# Fitting an antibody to an ester cyclase

A glutamate on a helix of the ester cyclase from Chloroflexota points its negative charge into a cluster of antibody side chains. It belongs to a site built mostly from helix and loops, which we explore here by changing an antibody Fv. Every structure and binding outcome below comes from computational prediction, not measurement.

Target: MSSDVNAAVVRRYVEGIWNQGLFDIAGDLIAPDHVRHDPLLENDIVGIDAVLNQVSALRTALPDLHFEALIYPGEDEFVTRRWTMTGTHRGEWMGFAPTGTKIVNTGMALSRFEVGKIAEEWIQRDDIGLLRQLEERQGVS

Starting antibody: VH: QVQLVQSGAEVKKPGASVKVSCKAFGYNFTRGAIHWVRQAPGQGLEWVGWIVIQVGYTRYAQKFQGRVTMTRDTSISTAYMELSRLRSDDTAVYYCARFLLGGSLRFLSWGQGTMVTVSS VL: DIQMTQSPSSVSASVGDRVTIACQASQYIDNYLNWYQQRPGKAPQLLIYKASTLHSGVPSRFSGSGSGTDFTLTINSLQPEDFATYYCQQGYRFPVTFGGGTKLEIK

Predicted starting complex, target first:
Amino acid sequence: MSSDVNAAVVRRYVEGIWNQGLFDIAGDLIAPDHVRHDPLLENDIVGIDAVLNQVSALRTALPDLHFEALIYPGEDEFVTRRWTMTGTHRGEWMGFAPTGTKIVNTGMALSRFEVGKIAEEWIQRDDIGLLRQLEERQGVS
Amino acid sequence: QVQLVQSGAEVKKPGASVKVSCKAFGYNFTRGAIHWVRQAPGQGLEWVGWIVIQVGYTRYAQKFQGRVTMTRDTSISTAYMELSRLRSDDTAVYYCARFLLGGSLRFLSWGQGTMVTVSS
Amino acid sequence: DIQMTQSPSSVSASVGDRVTIACQASQYIDNYLNWYQQRPGKAPQLLIYKASTLHSGVPSRFSGSGSGTDFTLTINSLQPEDFATYYCQQGYRFPVTFGGGTKLEIK
Repeated sequence: MSSDVNAAVVRRYVEGIWNQGLFDIAGDLIAPDHVRHDPLLENDIVGIDAVLNQVSALRTALPDLHFEALIYPGEDEFVTRRWTMTGTHRGEWMGFAPTGTKIVNTGMALSRFEVGKIAEEWIQRDDIGLLRQLEERQGVS
Repeated sequence: QVQLVQSGAEVKKPGASVKVSCKAFGYNFTRGAIHWVRQAPGQGLEWVGWIVIQVGYTRYAQKFQGRVTMTRDTSISTAYMELSRLRSDDTAVYYCARFLLGGSLRFLSWGQGTMVTVSS
Repeated sequence: DIQMTQSPSSVSASVGDRVTIACQASQYIDNYLNWYQQRPGKAPQLLIYKASTLHSGVPSRFSGSGSGTDFTLTINSLQPEDFATYYCQQGYRFPVTFGGGTKLEIK
């Protein structure tokens, strides 16, 4: 698969799964044995169902969740993206009770493809910035 | 089995510093947080602060701000709390407590406590 | 800061009794209220979180209830090993705060 085709899959993944919660397209985009590496989480997220559970949890905590992503085709089977995430903290998240805080968080991901599907991801985000926003009293709810 | 093992009791003079260690066993130390809570003799529990291990983010209770530093060494799965300019009213048992960054804030596992006595 | 007030400060009861301990928050905390047991000379141990959910391994004679500002820990059929001090703790806002404790003495 060319990197441009794989980048289109990443675009559908971000917009369809994360931004819109269209979980019925997940099998077209994500490999069955998918692994998502997130350094802040206790364990790697393994399999399609585990990824969708993470998406569902985040969308519940941030009902107005939105990712704006810039997607860069890489060499061979890799695609990178950098993203800005916005949302309002309305549900339990990261050990915090709902704060009503408007969240703006940034990060990057590296996606590795197998047979036109996302098989493995490495996530790096501004965790310190996120924790500061959740602990600060910004925007009265 | 999750276990937090703290350093031994310390006797200090006013104005000195103390550094208490908390070594973690039985879970992925880098993927969680450590809270520090103290208990003066015959008294209740008082939160001192916390550290998110992976990134080193800290927050301290206001009364300790400027006197406490929380750190960690992930290579030996150990968290530290250092309290400076000790006063007699800092005499307490100091506990470390484990928090996982999932679900609601609660203290899942506690160290055995470290008695710090401040006397002239 | 959210103040947590426990009552009573101490209670004496017999094996088999039902004991109720109250905890009140100075402001709304939804159900972000935890209960801990501290046996003499030991570290606290989590009993209940989110007001009413039993922590793994906690006997079913313990139960919690309440939301908003008023919370209750109930121990049904008190056992000798339940001699301890009980603390409530809010996890709604930083700084984390605890109640003053309730000492349970068993005759």

The prefixes H: and L: mark the antibody's heavy and light chains, and residues without a prefix are the target's. Numbering runs sequentially along each chain. Each mutant is made from and compared with the parent sequence, meaning the best design so far.

## The second and third heavy-chain loops

Would a mutant with H:Val52Leu, H:Arg59Tyr and H:Ser104Gly lose grip on the target?

Prediction: Yes, its grip would loosen greatly. H:Tyr59 still rests against Glu135 but cannot replace arginine's salt bridge, and H:Trp50 loses its hydrogen bond to that glutamate. H:Leu52 only grazes Leu131, where valine sits snugly, while H:Gly104 keeps the backbone hydrogen bond to Glu92. Disruption around Glu135 is a plausible cause, though the changes arrive together.

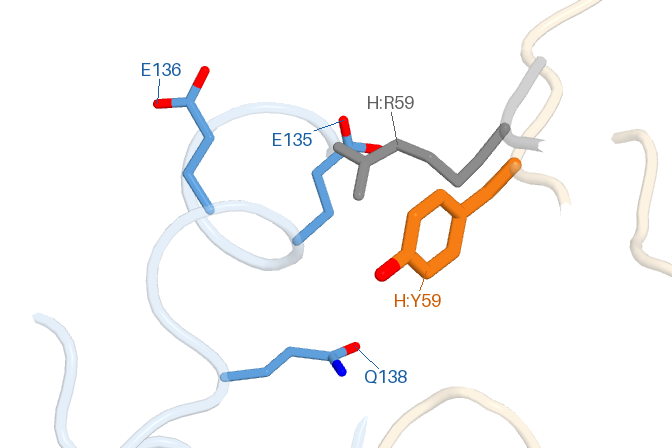
H:Arg59Tyr beside Glu135 and Gln138, with the old side chain gray, the new one orange and target residues blue. Dashes in these pictures mark polar contacts in a single prediction; the text goes by what most predictions agree on, which may be fewer bonds.

Are H:Arg59Lys, H:Gly103Arg and H:Ser104Lys together likely to hurt the interaction?

Prediction: Yes, they likely hurt it. H:Arg103 and H:Lys104 form salt bridges with Glu42 and Glu92, in place of backbone hydrogen bonds to Gly95 and Glu92, respectively. Meanwhile, H:Lys59 loses the bridge to Glu135. The new charge pairs apparently fail to cover the losses.

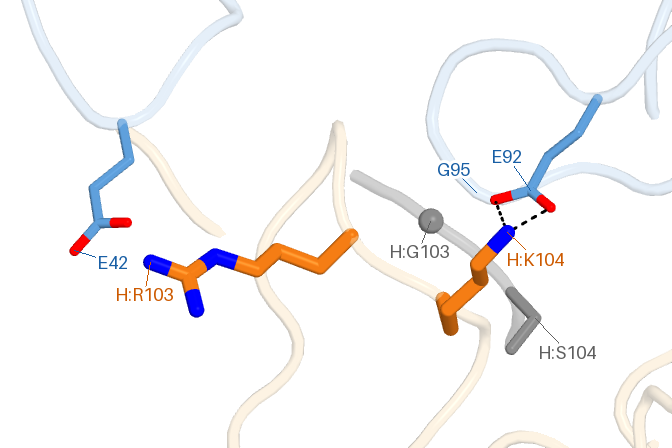
H:Gly103Arg and H:Ser104Lys with Glu42, Glu92 and Gly95.

What do H:Val55Ile, H:Thr58Pro and H:Phe99His do to affinity?

Prediction: Affinity decreases sharply. In the parent sequence, H:Val55 meets Ile128, H:Phe99 lies against Gly95, and H:Thr58 has no lasting target contact. The mutant cannot be placed reliably, so its contacts are unknown. Proline may distort the backbone between H:Tyr57 and H:Arg59, both partners of Glu135, but the other changes could also be responsible.

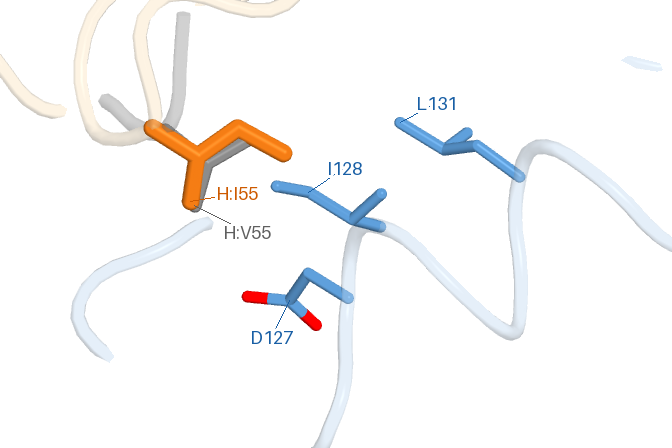
H:Val55Ile with Asp127, Ile128 and Leu131.

Is H:Arg59Lys alone favourable or unfavourable for binding?

Prediction: Unfavourable. Lysine keeps the positive charge and still touches Glu135, yet the salt bridge disappears. Arginine's longer reach and flat, forked tip probably fit this carboxylate in a way that charge alone cannot.

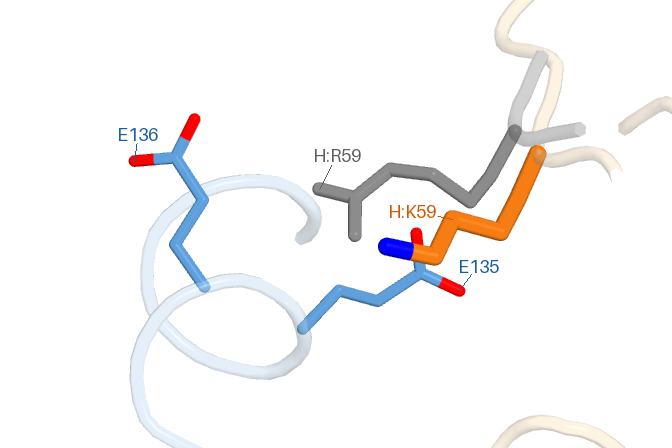
H:Arg59Lys with Glu135 and Glu136.

## Around the target's Pro39 loop

Does H:Gly32Ser make the antibody less sticky toward the target?

Prediction: No, it should become stickier. Neither residue touches the target consistently here, so direct contacts do not explain the gain. Serine, being less flexible than glycine, may steady the first heavy-chain loop. This mutant becomes the parent sequence.

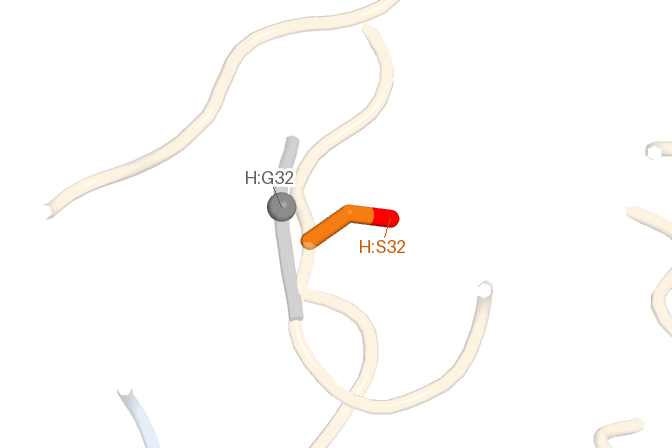
H:Gly32Ser, with no target residue close enough to be drawn.

How does binding respond to H:Gln54Arg?

Prediction: Binding is essentially unchanged. Arginine keeps glutamine's contact with Pro39 and adds a hydrogen bond to Gln124 and a salt bridge with Asp127. The cost of pulling charged groups out of water may cancel the benefit. The parent sequence keeps glutamine.

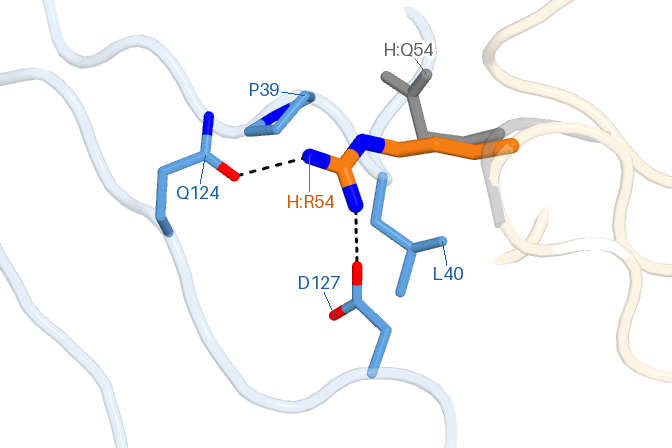
H:Gln54Arg with Pro39, Gln124 and Asp127.

Would combining H:Tyr27Phe, H:Arg31His and L:Phe94Tyr loosen the antibody's grip?

Prediction: Yes, it would loosen. H:His31 still lies along Pro39, Leu41 and Glu42 and hydrogen bonds to that loop's backbone, but lacks the salt bridge to Asp44 that arginine makes in the current parent sequence. Either ring at H:27 just brushes Glu42. L:Tyr94 gains a hydrogen bond to the Gly95 backbone and gives up contact with Glu135. Either loss could contribute.

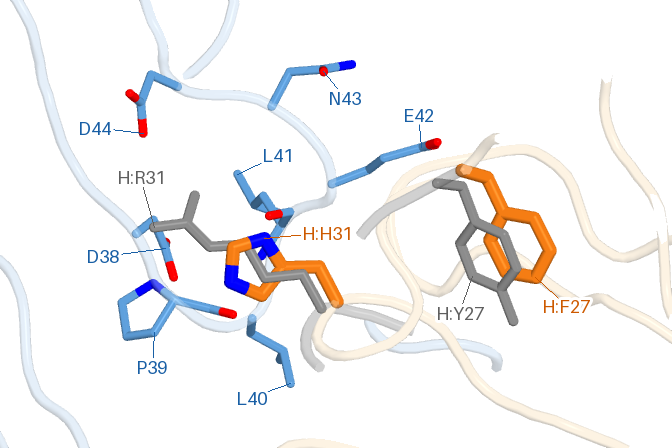
H:Arg31His and H:Tyr27Phe beside the target loop from Asp38 to Asp44.

Is H:Leu100Pro likely to harm the interaction?

Prediction: Yes, it probably does. Leucine leans on Glu42, whereas proline finds no steady partner, and H:Gln54 slips off Pro39. Contacts appear elsewhere with Glu92, Met94 and Gly95, but seemingly do not compensate for those lost on the Pro39 loop.

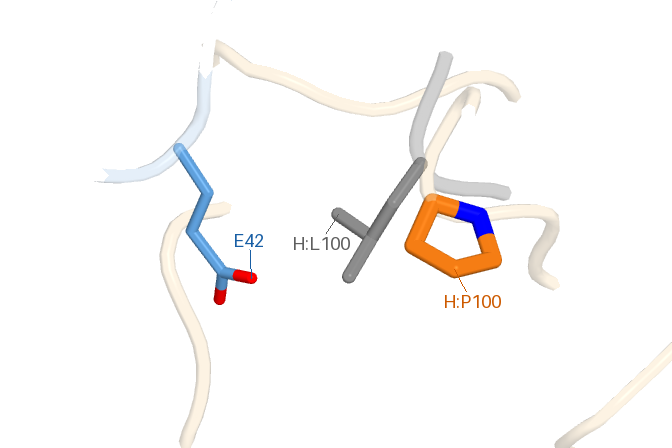
H:Leu100Pro with Glu42.

## The Gly95 loop and its neighbours

What effect does H:Trp50Pro have on affinity?

Prediction: Affinity drops steeply. Tryptophan presses its broad ring against Phe96 and donates a hydrogen bond to Glu135, suiting a spot where greasy and charged groups adjoin. Proline offers neither that surface nor that donor, and may also strain the backbone. No dependable bound arrangement emerges for this mutant.

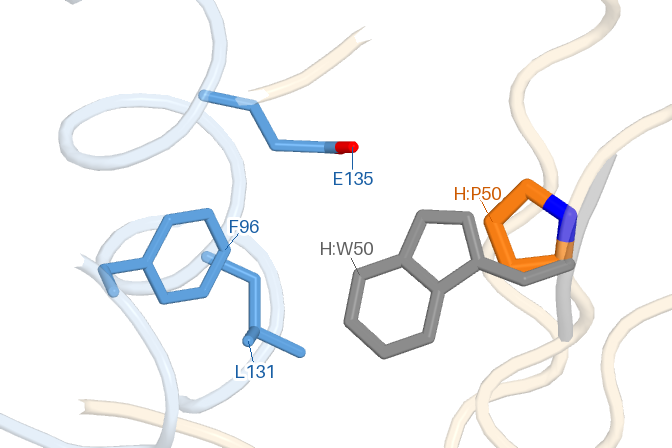
H:Trp50Pro laid onto the parent sequence's pose, with Phe96, Leu131 and Glu135.

Does H:Leu105Gln count as favourable or unfavourable?

Prediction: Unfavourable. Leucine only skims Gly95, while glutamine settles against it and hydrogen bonds to its backbone. The contacts look richer, so they leave this result unexplained.

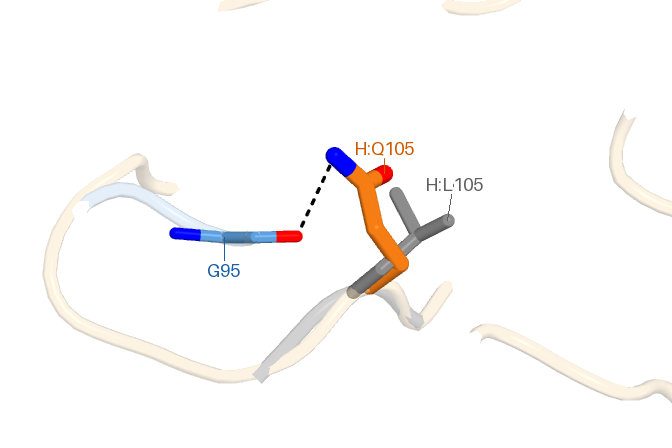
H:Leu105Gln with Gly95.

With H:Arg31Gly, H:Phe99Tyr and H:Leu101Val, does the antibody become less sticky?

Prediction: Yes, far less sticky. Glycine gives up arginine's hydrogen bond to the Leu41 backbone and its salt bridge with Asp44, and the bridge from H:Arg98 to Glu42 also goes. H:Tyr99 makes only glancing contact with Met94 and Gly95, while H:Val101 stays against Leu40. Losing arginine is a likely contributor, though this mutant does not isolate it.

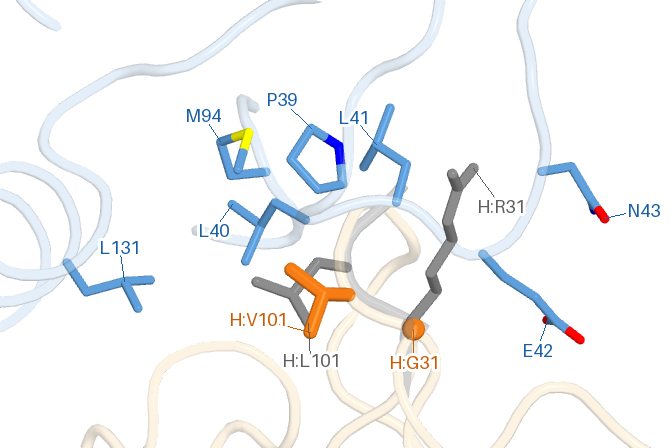
H:Arg31Gly and H:Leu101Val with Pro39 through Asn43, Met94 and Leu131.

What is the binding outcome of L:Phe94Arg?

Prediction: Improved binding. Arginine preserves phenylalanine's contacts with Phe96 and Gln138, turns a simple touch on Glu135 into a salt bridge, and hydrogen bonds to the Gly95 backbone. Its hydrocarbon stem and charged tip seem well matched to this mixed surface. Nearby, H:Leu101 gains contacts with Met94 and Gly95, although H:Ser104 loses its hydrogen bond to Glu92. The change joins the parent sequence.

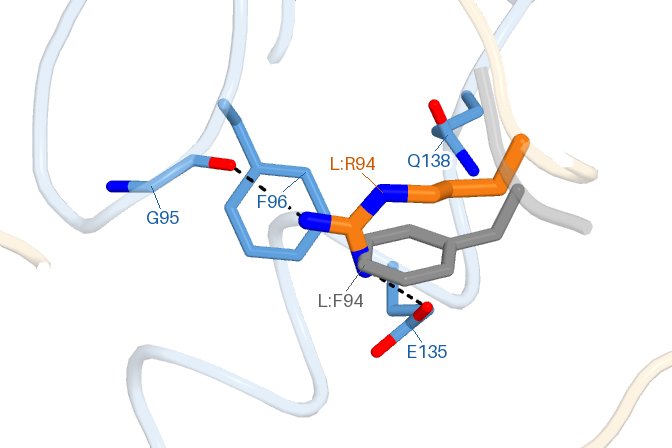
L:Phe94Arg with Gly95, Phe96, Glu135 and Gln138.

## The surroundings of Glu42

Would the H:Arg31Met mutant lose its hold on the target?

Prediction: Yes, its hold would weaken greatly. Methionine lies along Leu40, Leu41 and Glu42, but replaces neither the Asp44 salt bridge nor the hydrogen bond to Leu41. H:Arg98 and H:Leu100 also let go of Glu42. This single change suggests that a long side chain is not enough without arginine's charged, hydrogen-bonding tip.

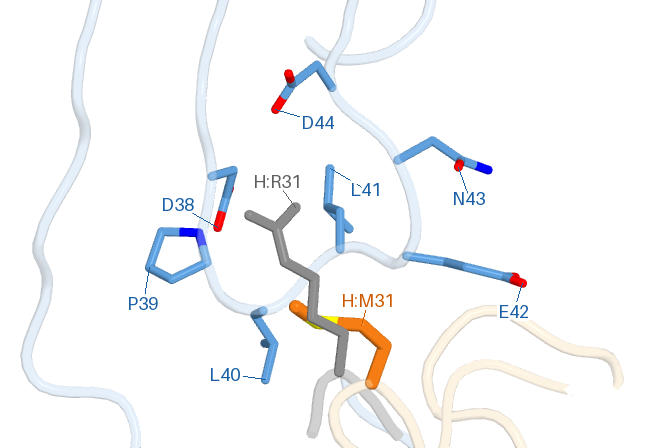
H:Arg31Met beside target residues Asp38 through Asp44.

Is the combination of H:Gln54Arg, H:Leu100Pro and L:Gly91Ile likely to hurt the interaction?

Prediction: No, it should help. H:Arg54 trades a hydrogen bond to the Pro39 backbone for a salt bridge with Asp127. This time H:Pro100 keeps contact with Glu42, which also gains contacts from H:Tyr27 and H:Asn28 and a hydrogen bond from H:Ser32. L:Ile91, like glycine, scarcely reaches Ala97.

Made singly in an earlier parent sequence, H:Gln54Arg is predicted to be neutral and H:Leu100Pro harmful, while L:Gly91Ile is never tried alone. No one change can take the credit, and all three are carried forward.

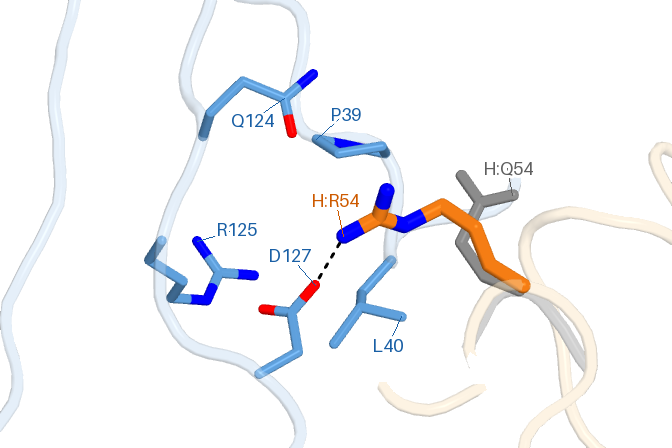
H:Gln54Arg with Pro39, Gln124, Arg125 and Asp127.

## What this target wants

The best design overall carries H:Gly32Ser, H:Gln54Arg, H:Leu100Pro, L:Gly91Ile and L:Phe94Arg. It is predicted to bind far better than the starting antibody, through a confidently modelled interface.

Final antibody: VH: QVQLVQSGAEVKKPGASVKVSCKAFGYNFTRSAIHWVRQAPGQGLEWVGWIVIRVGYTRYAQKFQGRVTMTRDTSISTAYMELSRLRSDDTAVYYCARFPLGGSLRFLSWGQGTMVTVSS VL: DIQMTQSPSSVSASVGDRVTIACQASQYIDNYLNWYQQRPGKAPQLLIYKASTLHSGVPSRFSGSGSGTDFTLTINSLQPEDFATYYCQQIYRRPVTFGGGTKLEIK

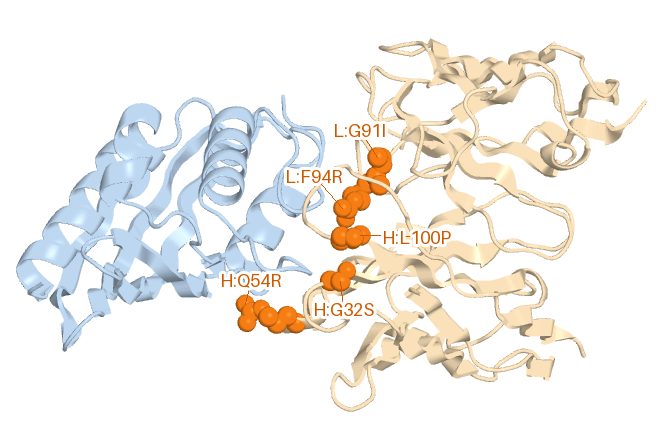
The whole final complex, with the target pale blue, the antibody pale orange and side chains that differ from the start as orange spheres.

The predictions favour surrounding Glu135 with aromatic hydrogen-bond donors, H:Trp50 and H:Tyr57, and with arginines at H:59 and L:94. On the Pro39 loop, they favour arginine at H:31 to reach both Asp44 and the backbone, and serine over glycine at H:32, which ends up sharing Glu42 with H:Arg98. Nonpolar side chains complete the fit: H:Val52 and H:Val55 cover Leu131 and Ile128, and H:Leu101 meets Leu40 and Met94, though none is tested alone. Along the Gly95 loop, leucine is preferred to glutamine at H:105.

The predictions argue against proline at H:50 and against replacing H:Arg31 or H:Arg59, even with lysine at the latter. They also discourage adding salt bridges or hydrogen bonds for their own sake, since a new bond seems most useful when the established contacts with Glu135 and the Pro39 loop survive.